Mutations in a minibinder against ketohydroxyglutarate aldolase

The target was ketohydroxyglutarate aldolase from Leptolyngbyaceae.

Target sequence: MANLKVLVSVRDDYQERLPEVAQKLQTAGMQVDQWLVEIGVITGAIAAESISALSQIEGVADIELAEEYQLAPPESDLQ

Starting sequence of the 71-residue minibinder: SAKEREREILFRRFKKNLRRLLKERAETGEDRQEILEEVIDLMKRIFRRLGLEDPRTEEEYKQELEDIVNQ

Predicted structure:
Amino acid sequence: MANLKVLVSVRDDYQERLPEVAQKLQTAGMQVDQWLVEIGVITGAIAAESISALSQIEGVADIELAEEYQLAPPESDLQ
Amino acid sequence: SAKEREREILFRRFKKNLRRLLKERAETGEDRQEILEEVIDLMKRIFRRLGLEDPRTEEEYKQELEDIVNQ
């Protein structure tokens, strides 16, 4: 399914527990790509309607989209 | 571009990581320089792994990291 590219920043006090946070992100629907343990970032993709669920996961500090919406479905481009 | 956005997001984390390591581990000027090179190497490895290599941007980021250490 077409998803948005996201980068999830993990709270500093959860940085050594990245696998646990990544598992919860996966359960919430994120397709996890990379675990950047040294800087506490998990990269991947998720459906737009599921993004808000990621913010509720313990250990998540921030969620940022790596757009400019190039992941938007082609349907939004009527050409 | 999305790649520019990704680099910017990641670079903020590299800066945070550098400041943390300097605070936690640096006792000498040599320690600060070693930490700087470690973070620069990490940034380049991660950018290569993620397909985000851009030599001009990486040189600008390297300069910013150097400025942090020299402050």

All structures and outcomes described here were computed predictions, and none was confirmed by experiment.

The first variant was Arg5Tyr + Phe14Glu + Lys16Val, all on the binder's first helix. Arg5 had hydrogen-bonded to the backbone of target Leu65 and rested on Ala66, Phe14 had lain against target Ile39, and Lys16 had paired with target Asp12. With these mutations introduced, predicted affinity fell sharply, and no reliable complex emerged. Losing polar contacts while placing a carboxylate against hydrophobic Ile39 could explain this, although the effects could not be separated.

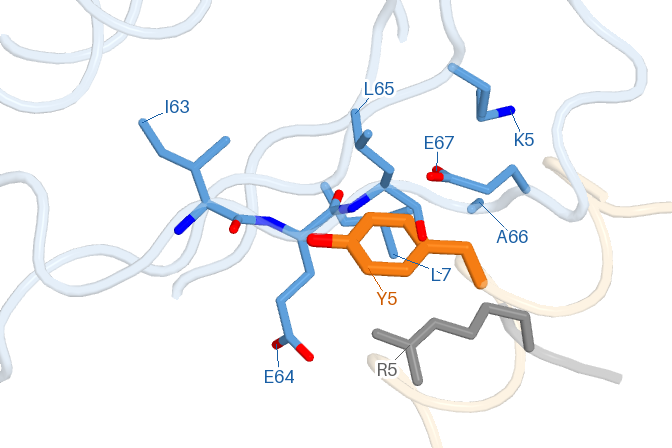
Arg5Tyr, overlaid on the earlier pose near target Leu65, Ala66 and Glu67, with the old side chain gray, the new one orange and target residues blue. Each close-up shows one of several predicted models, with close polar atoms joined by dashes; the text counts only contacts that most of the models share.

Ile46Trp + Arg49Phe changed the second helix, where Ile46 had sat against target Leu36 and Arg49 had only grazed target Gln34, Trp35 and Leu36. The pair was predicted to strongly disfavor complex formation. The binder could not be placed with confidence, perhaps because two aromatic rings were too bulky beside this strand.

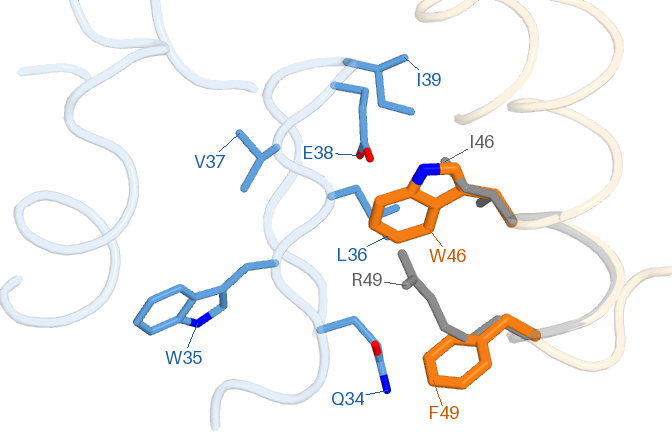
Ile46Trp + Arg49Phe, overlaid on the earlier pose beside target Gln34 through Ile39.

Arg5Asp + Arg13Gln replaced two arginines that had hydrogen-bonded to the target backbone, at Leu65 and Ile39 respectively. Arg13 had also covered target Ile39 and Val41. This variant was expected to leave the binder far less able to bind. It gave no dependable pose, but the shorter side chains may have failed to reach those backbone groups.

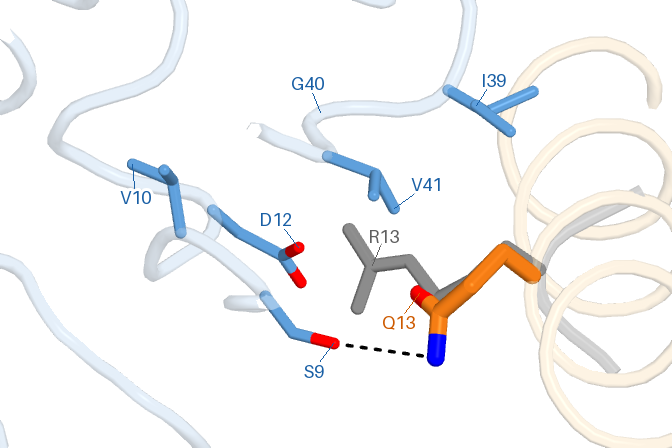
Arg13Gln, with target Ser9, Asp12, Ile39 and Val41.

In Glu6Lys + Arg49Trp, the original Glu6 had formed a salt bridge with target Lys5 and touched Ala66, while Arg49 had been peripheral. The combination was a large predicted loss for binding. No trustworthy contacts could be read, though repulsion between the new lysine and target Lys5 was a plausible contributor.

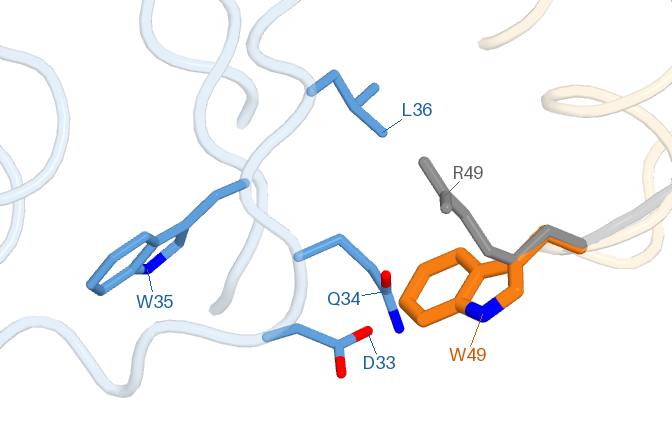
Arg49Trp, overlaid on the earlier pose beside target Asp33 through Leu36.

Ala2Gly + Arg13Lys + Lys23Arg altered the arginine lying over target Ile39 and Val41, an alanine that had brushed target Ala66 and Glu67, and a lysine without a lasting partner. With these mutations, modelled affinity rose, and the variant became the running best. Lys13 kept the hydrophobic contacts and exchanged the backbone hydrogen bond for one to target Ser9, plus a salt bridge with Glu64. Gly2 and Arg23 gained no contacts, so Lys13 seemed the likeliest cause, although it was not tested alone.

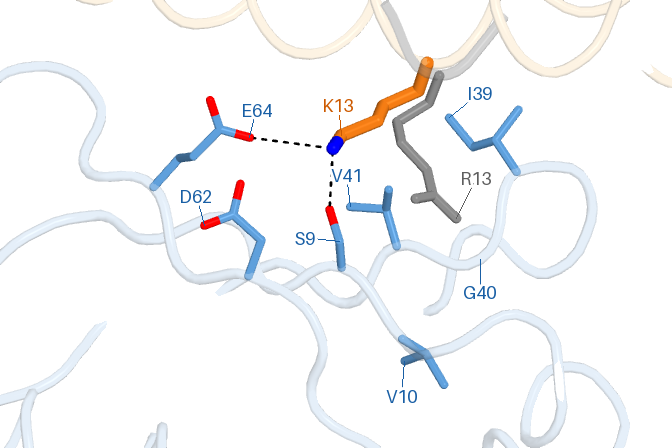
Arg13Lys among target Ser9, Ile39, Val41, Asp62 and Glu64.

Gly2Tyr + Leu10Met + Arg20Gln was built on that design. Leu10 had nestled against target Leu7, Gly2 had hardly reached the target, and Arg20 had made no persistent contact. In the prediction, these changes heavily disfavored complex formation. With no well-defined complex to inspect, disturbed packing at Leu7 and crowding by Tyr2 both remained possible.

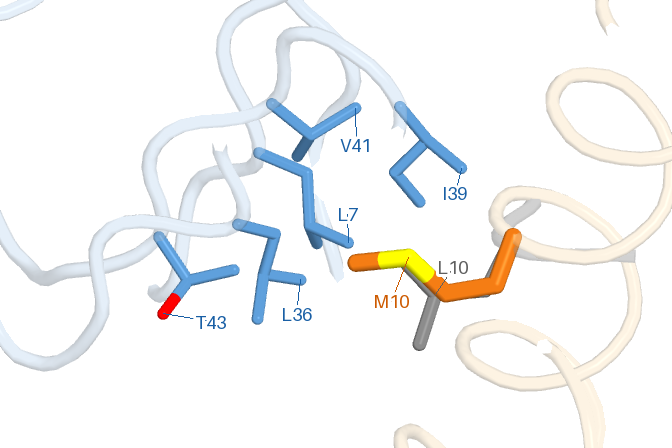
Leu10Met, with target Leu7, Leu36, Ile39, Val41 and Thr43.

Arg20Trp + Leu50Tyr replaced the same unengaged arginine and a second-helix leucine that had leaned on target Gln34. The binder was predicted to be much less able to bind. Its placement was uncertain, so contacts offered no explanation, though either ring may have been hard to accommodate.

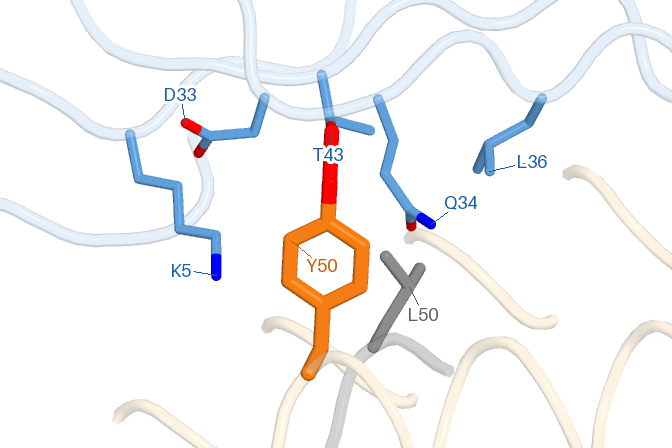
Leu50Tyr near target Lys5, Asp33, Gln34, Leu36 and Thr43.

Arg5Tyr was then made alone, at a residue that rested on target Ala66 in the running best. It was a computed loss for binding. Tyr5 spread across target Leu65, Ala66 and Glu67, so touching more residues was not sufficient. Arginine's positive charge probably suited a stretch flanked by target Glu64 and Glu67.

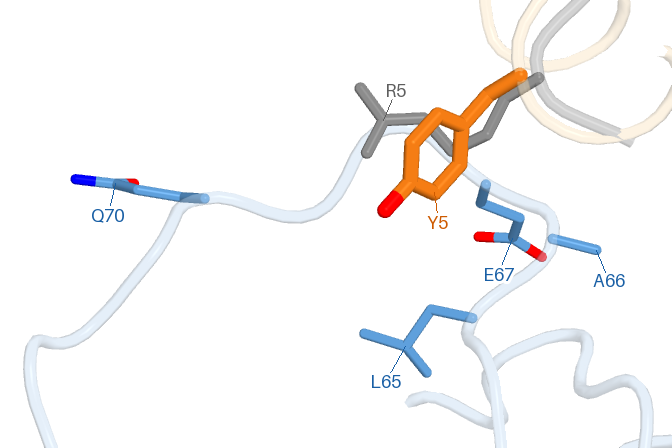
Arg5Tyr beside target Leu65, Ala66, Glu67 and Gln70.

Glu6Leu replaced the glutamate that had paired with target Lys5 and lain against Leu7 and Ala66. With leucine there, predicted affinity dropped steeply. Leu6 retained both nonpolar contacts but lost the salt bridge, and the binder shifted. Its Arg49 gained contact with target Gln34, while its Arg5, Ile9 and Arg12 let go of target Ala66, Leu7 and Glu64, respectively. The charge pair may have helped hold the first helix in register.

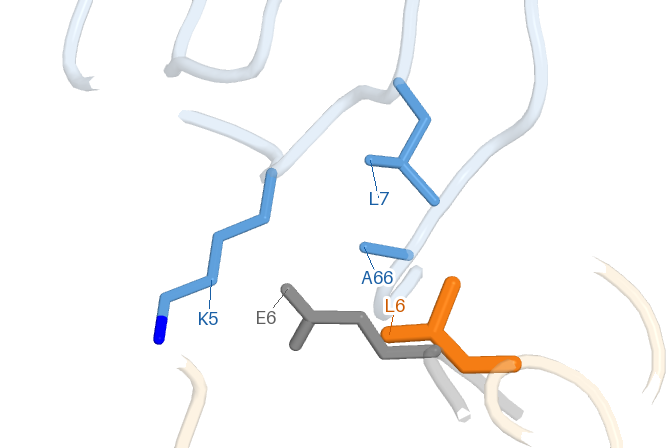
Glu6Leu, with target Lys5, Leu7 and Ala66.

Lys13Tyr changed the lysine that had reached across target Ile39 and Val41 to Ser9 and Glu64. The mutation was predicted to disfavor complex formation. Tyrosine touched all four residues and hydrogen-bonded to Ser9 and Glu64, but a neutral hydroxyl was apparently a poor substitute for the salt bridge.

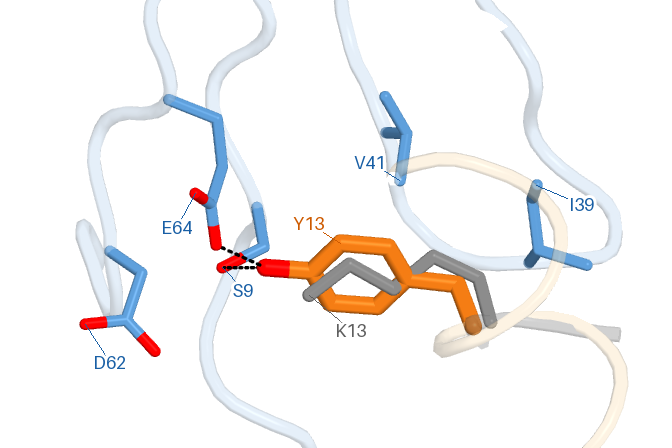
Lys13Tyr among target Ser9, Ile39, Val41, Asp62 and Glu64.

Phe14Ile put a smaller, branched side chain where the ring had met target Ile39. This variant was expected to leave the binder better able to bind, and it became the running best. Ile14 still touched Ile39, binder Ile46 now joined it, and binder Lys13 gained a salt bridge with target Asp62. Removing bulk may have let both helices settle more closely around Ile39.

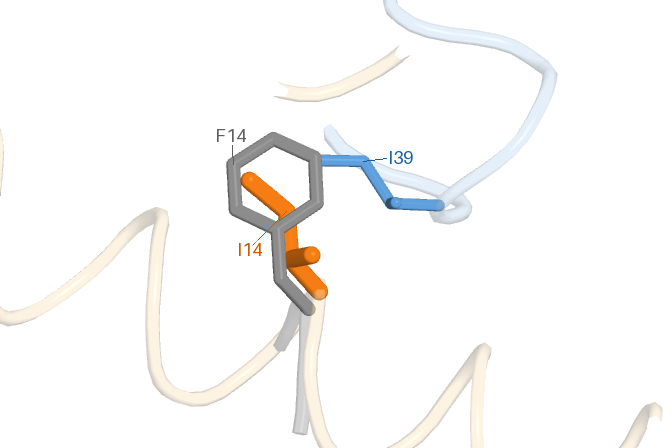
Phe14Ile beside target Ile39.

Glu6Thr shortened the side chain that had contacted target Lys5, Leu7 and Ala66. It was a major loss for predicted binding. Threonine kept only the Leu7 contact. Since leucine had also fared badly despite retaining Ala66, the missing salt bridge was the simplest shared explanation.

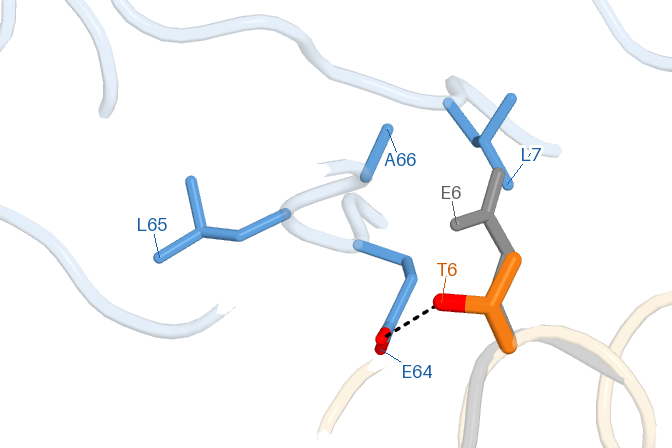
Glu6Thr, with the old binder overlaid on the new pose near target Leu7, Glu64, Leu65 and Ala66.

In Gly2Glu + Arg12Lys + Leu42Tyr, the old residues had respectively skimmed target Ala66, paired with Glu64 and rested on Glu38. With all three mutations introduced, computed affinity fell considerably. Lys12 preserved the salt bridge and Tyr42 touched target Glu38 and Ile39, but Glu2 came up against target Glu67. Repulsion between those carboxylates was a reasonable suspect, though the other mutations could not be cleared.

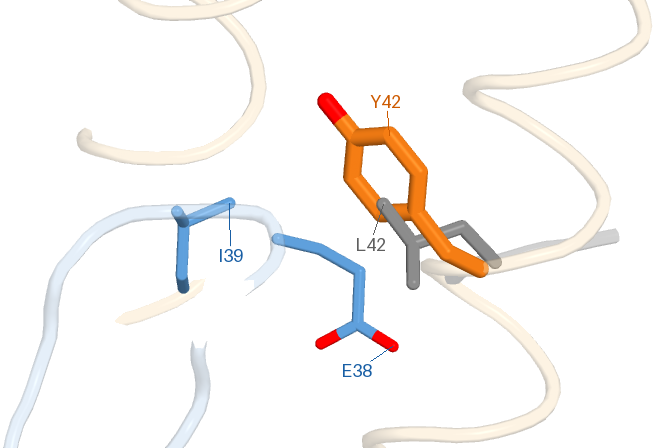
Leu42Tyr beside target Glu38 and Ile39.

Asn17Tyr + Leu65Phe changed an asparagine that had touched target Ile39 and the binder's own Leu65, on its third helix and without a steady target contact. The pair was predicted to favor complex formation and was carried into the running best. Tyr17 covered both Glu38 and Ile39 of the target, while Phe65 stayed unengaged. Broader packing by the tyrosine was the likelier reason, although an indirect effect of Phe65 remained possible.

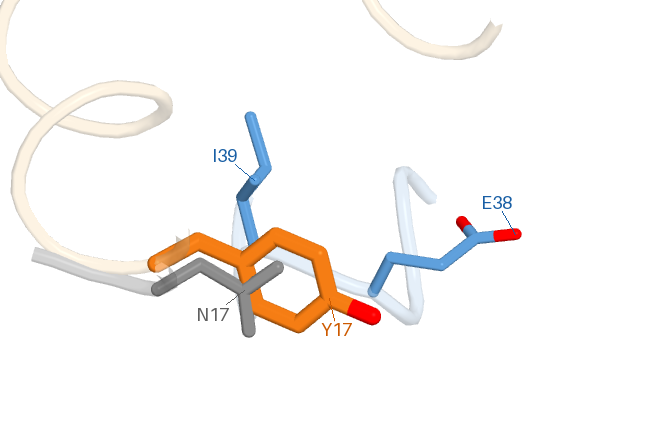
Asn17Tyr, with target Glu38 and Ile39.

Ile9Leu + Arg20Glu + Arg45Lys followed. In the running best, Ile9 had lain against target Leu7 and Glu64, Arg20 had just reached target Gln15, and Arg45 had paired with target Glu38. The set was a modelled loss for binding. Lys45 kept its salt bridge, but Leu9 traded target Leu7 for Ala66, and Glu20 approached target Asp12. Either the altered packing or the neighboring negative charges could have been responsible.

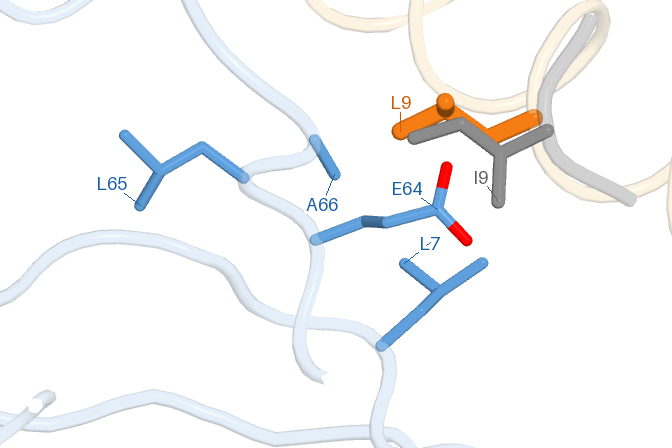
Ile9Leu among target Leu7, Glu64, Leu65 and Ala66.

Glu6Met + Arg45Gln replaced the salt-bridge partners of target Lys5 and Glu38. With both mutations, predicted affinity fell sharply. Met6 touched target Leu7 and Ala66, Gln45 had no stable contact, and both bridges were gone. Binder Arg5 moved from target Ala66 to pair with Glu64, which lost its bridge to binder Lys13. Binder Lys16 also paired with target Asp12, and binder Leu50 reached target Thr43, but these gains apparently did not compensate. The result fitted the earlier Glu6 substitutions, though Gln45 may have contributed.

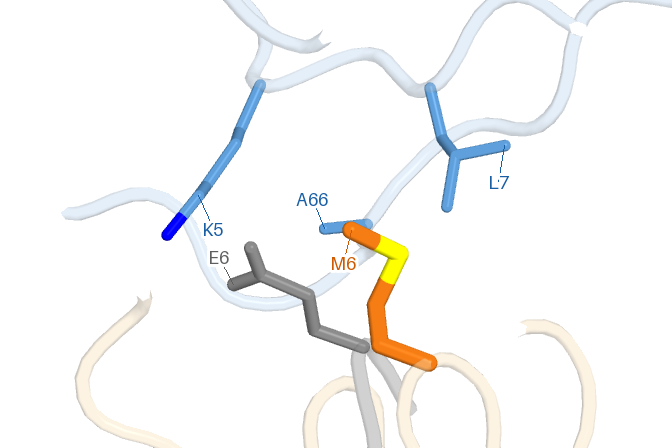
Glu6Met near target Lys5, Leu7 and Ala66.

The best design overall carried Ala2Gly + Arg13Lys + Phe14Ile + Asn17Tyr + Lys23Arg + Leu65Phe. It was predicted to bind far better than the starting design, with a confidently modelled interface.

Final sequence: SGKEREREILFRKIKKYLRRLLRERAETGEDRQEILEEVIDLMKRIFRRLGLEDPRTEEEYKQEFEDIVNQ

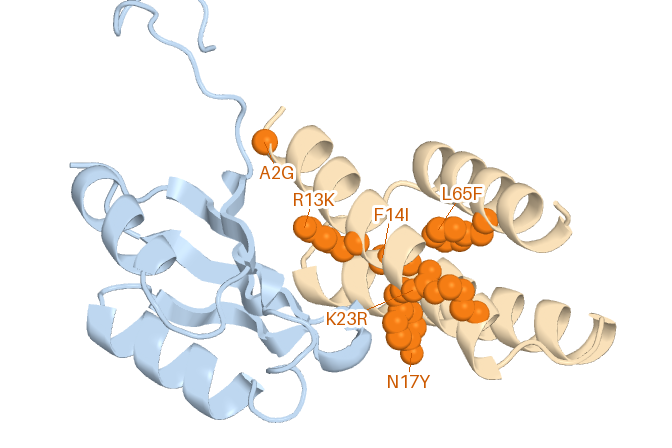
The whole final complex, with the target pale blue, the binder pale orange and side chains that differ from the start as orange spheres.

The predictions favored a binder that laid two helices over the target's hydrophobic Leu7, Leu36, Ile39 and Val41 and matched the surrounding charges. On the first helix, the clearest preferences were glutamate at position 6 for target Lys5, lysine at 13 for target Ser9, Asp62 and Glu64, a compact hydrophobic residue at 14 for target Ile39, and arginine over tyrosine at 5 beside target Leu65 and Ala66. Evidence from combined mutations, and therefore less certain, supported tyrosine at 17 and keeping Ile9 and Leu10 on target Leu7. The best model also placed positive charges at 12 and 45 against target Glu64 and Glu38, and aliphatic side chains at 42, 46 and 50 against target Glu38, Leu36 and Gln34. The predictions argued against removing the charge at 6 or 13 and, more tentatively, against acidic residues near target Asp12, Ile39 or Glu67 and large aromatic residues on the contact face of the second helix.